Q: How does a small protein hold on to a surface where hydrophobic side chains and exposed backbone lie among charged groups? That is the problem at this site on the NinG protein, made of a helical stretch and neighbouring loops.

The target sequence is: MTRQPKPKRCKVCKAEFIPVRPMQKACSVDCAKAMAVSERGKREAKEAAKDRAETRKRKEANKTLPQLHKEAQIEFNKFIRNRDKDKPCICCGRPLNPSEVGGGFDCGHYRSVGSAPHLRYTESNAHGQTKHCNRYGAGRAVDYRIGLVARIGLEAVGSLEANNTVRKWTRDEVRAIRDEYRARNRHMKDQT

The starting minibinder is: MEHRALFEELSRRAGLTEEEKAAFLEKFRRFRSGGADPDRPVTEEEFTAIFEEFLALYRLRRR

This is the structural model for those sequences.
């Protein structure tokens, strides 16, 4: 008399069965065929996911400097709006409107990105500002400066005004800045 | 108010009208109020700079 193999559970239908062969995983030809179809589907899905991941990696590697600046500036400006949401407008001192998604107010720059591109990611150069002040503030630089001295002090303002560092941004630098502010933005929700 | 004695002296030397005093105090109050962060102390030099720049801008705009 030969020993019967131990019962196994079918990988497909989960029913107990006695294997006829070593390593038999399915109870029947129909379940074995279903398992083969399922295994091919899993393999094809894995390859598709790998292809999508490779495509994303290539797209990220091929981003131009302007695209990276746009992404980094969005994250930086989001950080500033969240930092300043409970502070008054830097120009007029009125309360900001933080209740709207994405902020009911702007991240205003003391020295503009156009005139001082080297300061576009400098936190002391950017403060919460009402949309009105940002839009209608011809000559606002003096109002901004008054608020800025009150907030960060004369020495820090003087340092911003004197900083004319010539800077060429590289893609790697801007990518690192973008990733830094993304991470900081995620963690600001945990500061309560 | 921060620097009350300094404000009185600066106001006296510049010959501020009551309207000008009220305008400055309202603006300074707004900048120093609100928000969750403790405000850093404003130095006398910083207060003087804020006062002088505000007054010059205020008088220019009302010409």
């Amino acid at each position: 008399m030969t020993r019967q193999p131990k019962p196994k559970r079918c990988k497909v239908c989960k029913a107990e069965f006695i294997p006829v062969r070593p390593m038999q995983k399915a109870c029947s030809v129909d379940c074995a065929k279903a398992m083969a179809v399922s295994e091919r589907g899993k393999r094809e899905a894995k390859e598709a996911a790998k292809d999508r991941a490779e495509t994303r990696k290539r797209k990220e590697a091929n981003k131009t400097l302007p695209q990276l600046h746009k992404e980094a500036q969005i994250e930086f400006n989001k950080f500033i709006r969240n930092r300043d949401k409970d502070k008054p407008c830097i120009c007029c001192g009125r309360p900001l409107n933080p209740s709207e998604v994405g902020g009911g107010f702007d991240c205003g720059h003391y020295r503009s990105v156009g005139s001082a591109p080297h300061l576009r990611y400098t936190e002391s150069n950017a403060h919460g500002q009402t949309k009105h002040c940002n839009r209608y503030g011809a000559g606002r630089a003096v109002d901004y400066r008054i608020g800025l001295v009150a907030r960060i002090g004369l020495e820090a303002v003087g340092s911003l005004e004197a900083n004319n560092t010539v800077r060429k941004w590289t893609r790697d630098e801007v990518r690192a800045i973008r990733d830094e502010y993304r991470a900081r933005n995620r963690h600001m929700k945990d500061q309560t | 108010m921060e620097h009350r004695a300094l404000f009185e002296e600066l106001s006296r030397r510049a010959g501020l009208t009551e309207e000008e005093k009220a305008a400055f105090l309202e603006k300074f109050r707004r900048f120093r109020s609100g928000g969750a962060d403790p405000d850093r102390p404003v130095t006398e030099e910083e207060f003087t700079a804020i006062f002088e720049e505000f007054l010059a801008l205020y008088r220019l705009r009302r010409r």

A: It has to cover the nonpolar patches while leaving polar groups with either a partner or access to water. All the structures and binding changes discussed here are computed, not measured.

Q: What does Glu53Tyr, in the binder's third helix, do?

A: It is predicted to weaken binding, so the starting design remains the current lead. Glu53 forms a salt bridge with target Arg145 and rests against Ile146. Tyrosine touches both, hydrogen bonds to the arginine and also reaches target Val142. Added contact need not help, and the bulky ring may be an awkward fit here.

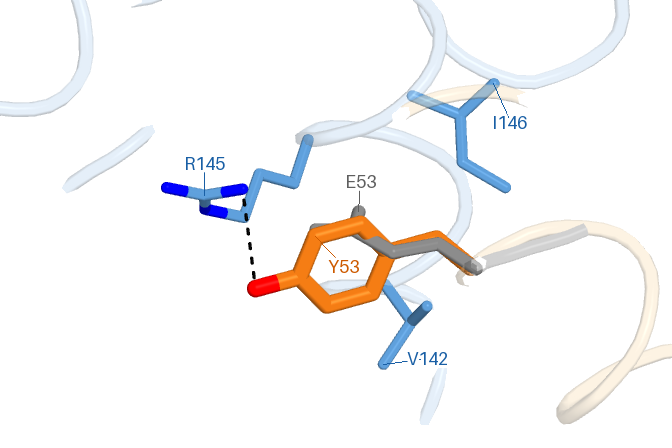
Glu53Tyr, with the old side chain in gray, the new one in orange, and target Val142, Arg145 and Ile146 in blue. The close-ups each come from a single predicted structure, whose polar contacts are dashed; the text counts only contacts that most of the models share.

Q: And Glu53Arg, at the same position?

A: This variant is also predicted to bind worse. It has no reliable modelled pose, so its contacts are unknown. A long, positive side chain beside target Arg145 is a plausible source of trouble.

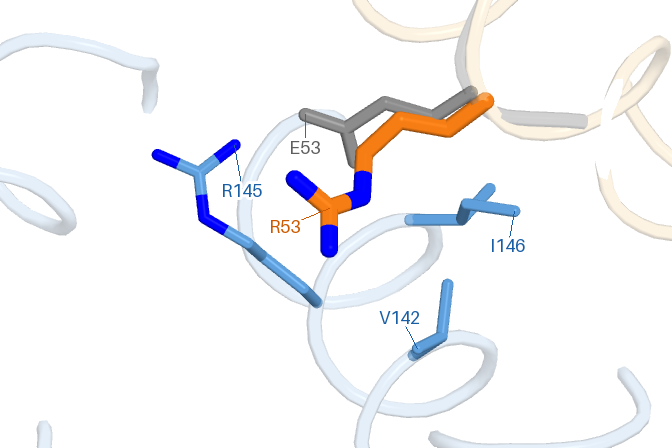
Glu53Arg with target Val142, Arg145 and Ile146.

Q: What about Phe54Val, one residue along?

A: Predicted binding weakens sharply. Phe54 only grazes target Ile146, and the variant cannot be placed with confidence, so direct contacts do not explain the loss. The large ring may support the binder's own fold in a way that valine cannot.

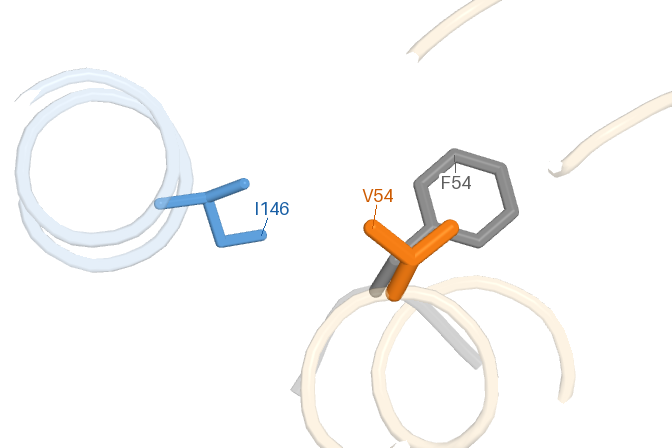
Phe54Val with target Ile146.

Q: How does Glu46Asp, earlier in that helix, fare?

A: It is predicted to bind far better and becomes the current lead. Glutamate lies against target Val149, Gly153 and Leu154 and hydrogen bonds to the Leu154 backbone. Aspartate, one methylene shorter, keeps all of this except the packing against Leu154. Elsewhere, binder Phe31 loses touch with target Ile90. These losses do not account for the gain, but perhaps the shorter side chain makes the same hydrogen bond while giving up less freedom of movement.

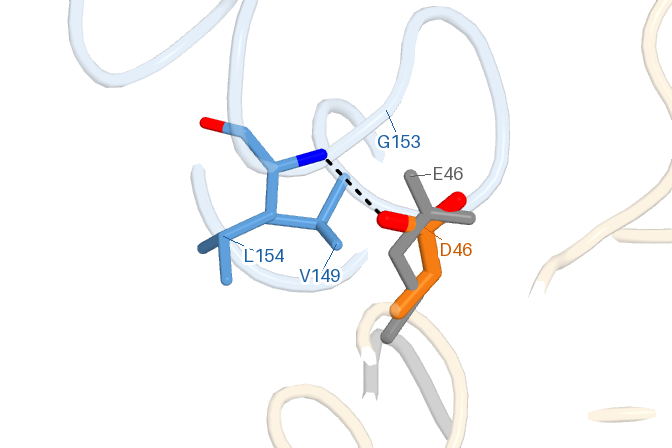
Glu46Asp with target Val149, Gly153 and Leu154.

Q: With Asp46 in place, what comes of Leu57Ile, also in the third helix?

A: Predicted binding is essentially unchanged, and Leu57 stays. Both isomers sit against target Val142, which suggests that this hydrophobic contact tolerates either branching pattern.

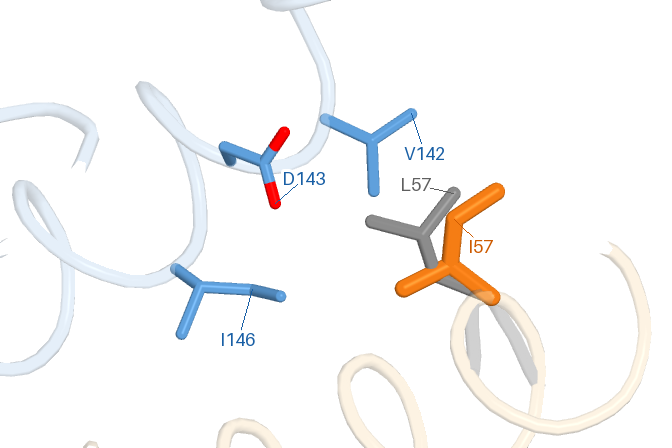
Leu57Ile with target Val142, Asp143 and Ile146.

Q: What happens with Asp46Gly?

A: The variant is predicted to bind far worse than the current lead, and no dependable pose emerges. Glycine has no side chain to meet target Val149 and Gly153 or to hydrogen bond with the Leu154 backbone. It also tends to loosen helices, and either effect could contribute.

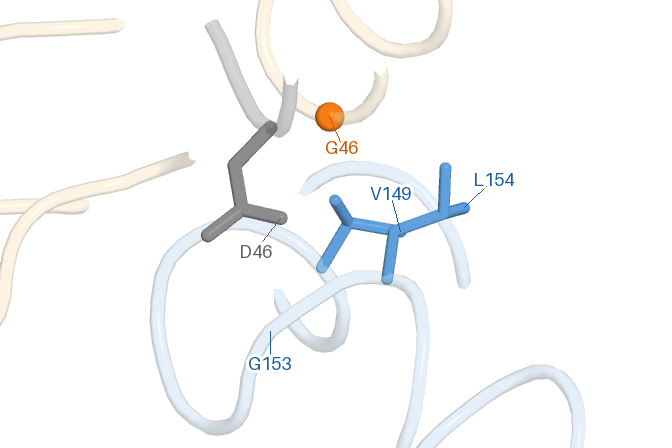
Asp46Gly with target Val149, Gly153 and Leu154.

Q: And Arg61His, near the binder's C-terminus?

A: That substitution is predicted to weaken binding. Arg61 forms a salt bridge with target Asp143, although it also lies near the positive Arg140. Histidine, shorter and mostly neutral, makes no lasting contact with the target. The salt bridge seems to be worth more than the nearby repulsion costs.

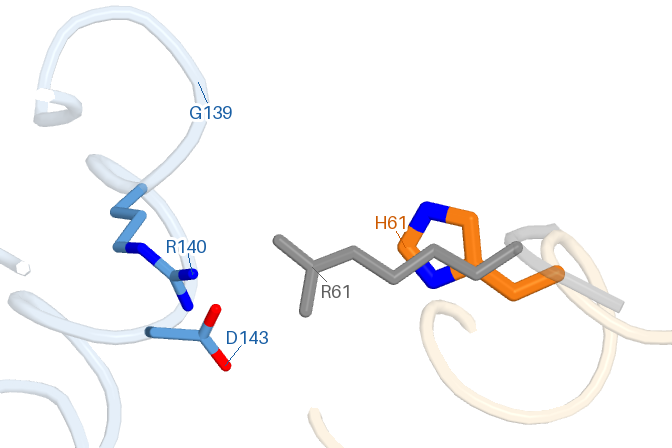
Arg61His with target Gly139, Arg140 and Asp143.

Q: What does Asp46Ile give?

A: It gives a large drop in predicted binding, so Asp46 stays. The variant's placement is uncertain. Isoleucine might seem suited to target Val149 and Leu154, but its side chain cannot make aspartate's hydrogen bond to the backbone. Together with the glutamate and glycine variants, this suggests a need for a short hydrogen bond acceptor.

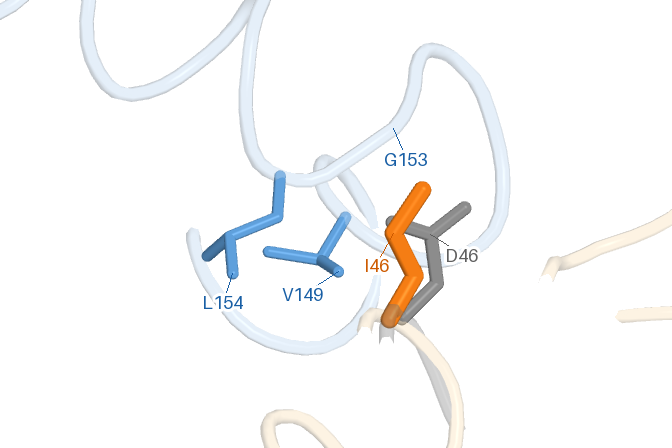
Asp46Ile, laid onto the earlier design's pose, with target Val149, Gly153 and Leu154.

Q: What about Arg40Leu, in the loop between the binder's second and third helices?

A: It is predicted to bind much worse. Arg40 lies against target Ile152 and hydrogen bonds to its backbone. The leucine variant yields no trustworthy pose, so it is only an inference that this loop position needs a long, polar or positive side chain.

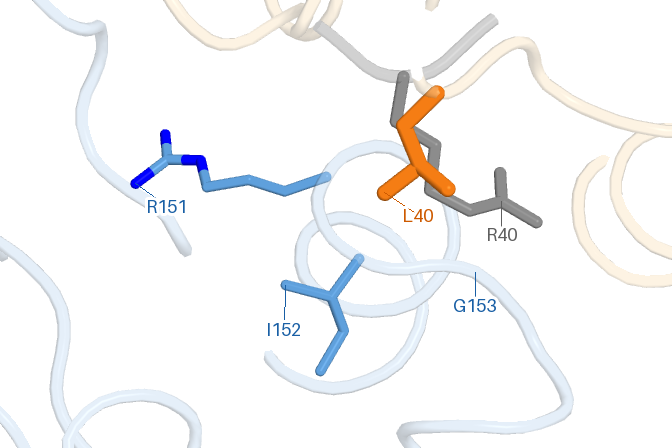
Arg40Leu with target Arg151, Ile152 and Gly153.

Q: In the second helix, what is the effect of Lys27Leu?

A: The prediction is about level with the current lead, which keeps Lys27. Lysine's salt bridge with target Asp143 disappears, and leucine merely brushes target Cys92 and Ile146. That ion pair appears dispensable, or the light nonpolar contact may make up for it.

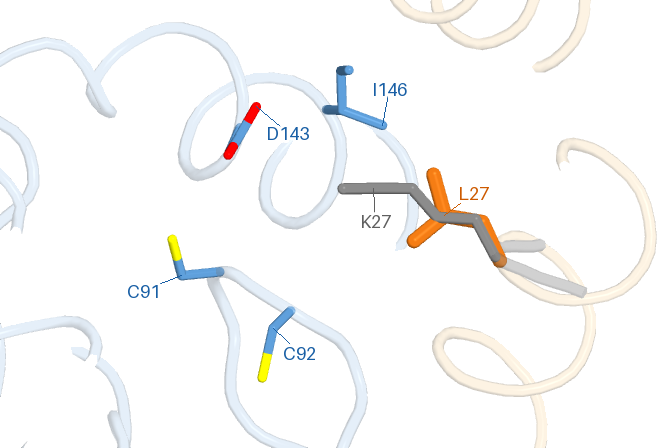
Lys27Leu with target Cys91, Cys92, Asp143 and Ile146.

Q: And Phe31Leu, a turn further on?

A: It is predicted to strengthen binding, and it joins Asp46 in the current lead. Phenylalanine spans Cys91, Cys92 and Gly93 in the target's loop and Ile146 and Gly147 in its helix. Leucine lets go of the loop, keeps the helix contacts and adds target Ala150, against which binder Arg32 now settles too. The smaller side chain may let the binder sit more snugly along the helix, where glycine and alanine allow a close approach.

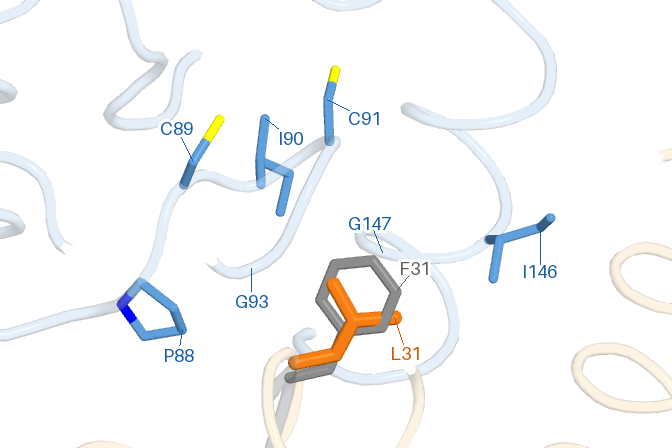
Phe31Leu with target residues including Ile90, Cys91, Gly93, Ile146 and Gly147.

Q: On that background, how does Arg40Lys do?

A: There is no appreciable change in predicted binding, and Arg40 is retained. In the current lead, arginine rests on target Arg151 and Ile152. Lysine only skims them, and binder Arg32 loses its packing against target Ala150. Since lysine is tolerated and leucine is not, length and positive charge may matter more than the exact contacts.

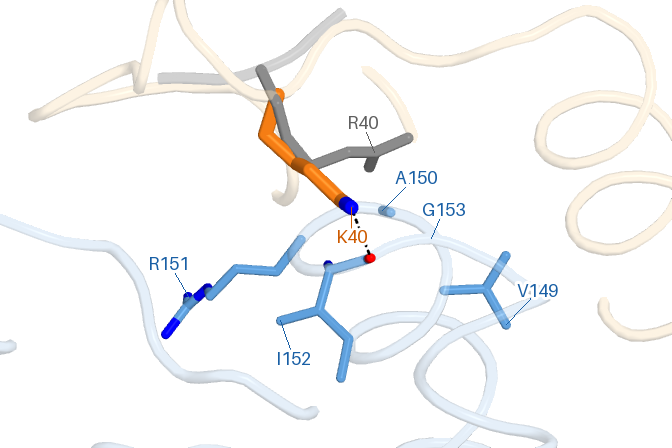
Arg40Lys with target Val149, Ala150, Arg151, Ile152 and Gly153.

Q: What does Leu31Arg do?

A: It is predicted to weaken binding greatly. Arginine hydrogen bonds to the backbone of target Cys91 and touches Cys92 and Gly147, but gives up leucine's contacts with Ile146 and Ala150. Binder Lys27 also loses its own hydrogen bond to the Cys91 backbone, and binder Arg32 no longer packs against Ala150. The likely cost is putting a charge where a hydrophobic group covers nonpolar surface.

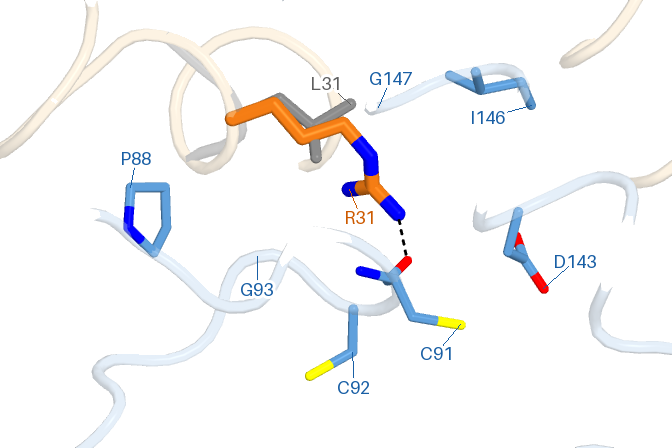
Leu31Arg with target residues including Cys91, Cys92, Ile146 and Gly147.

Q: Back in the third helix, what about Glu53Ala?

A: The variant is predicted to bind about as well as the current lead, and it is not carried forward. Alanine still touches target Ile146 but loses the packing and salt bridge with Arg145, while binder Arg40 gains a hydrogen bond to the backbone of target Ile152. So the tyrosine and arginine variants probably suffer more from what they introduce than from the missing salt bridge.

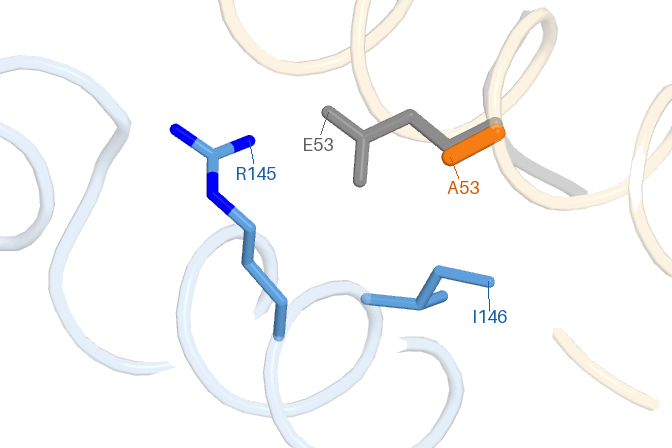
Glu53Ala with target Arg145 and Ile146.

Q: And Glu45Arg, near the start of that helix?

A: Predicted binding holds steady, and Glu45 stays. Either side chain leans on target Leu154, so the contact probably depends on the aliphatic stem rather than the charge at its tip.

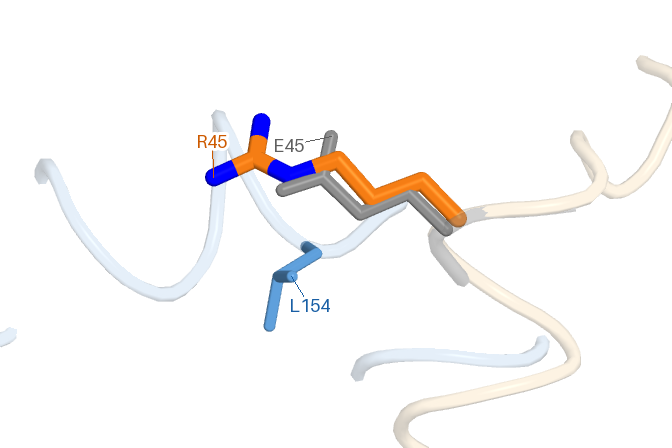
Glu45Arg with target Leu154.

Q: Which design comes out best overall?

A: The one carrying Glu46Asp and Phe31Leu. It is predicted to bind far better than the start, with a confidently modelled interface.

Its sequence is: MEHRALFEELSRRAGLTEEEKAAFLEKFRRLRSGGADPDRPVTEEDFTAIFEEFLALYRLRRR

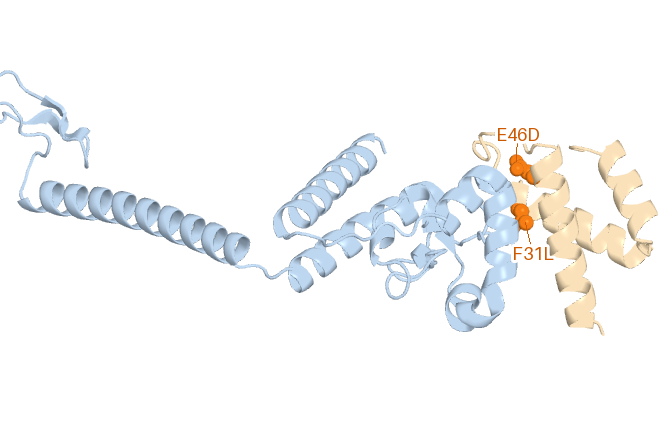
The final complex, with the target in pale blue, the binder in pale orange, and the substituted binder side chains Leu31 and Asp46 as orange spheres.

Q: What, then, does this target want from a binder?

A: The predictions favor hydrophobic cover along the target helix, with polar anchors near its ends. Binder Leu31, Ile50 and Leu57 together cover target Val142, Ile146, Gly147, Val149 and Ala150, though no variant tests Ile50. At one end, binder position 46 does best with a short aspartate that reaches the backbone of target Leu154. At the other, binder Arg61 pairs with target Asp143. The predictions also favor leucine over phenylalanine at binder position 31, arginine or lysine at 40, and keeping Phe54 despite its slight contact.

Binder positions 27, 45 and 57 tolerate the substitutions tried, and 53 accepts glutamate or alanine. The choices predicted to weaken binding are arginine at 31, leucine at 40, glycine or isoleucine at 46, tyrosine or arginine at 53, valine at 54 and histidine at 61.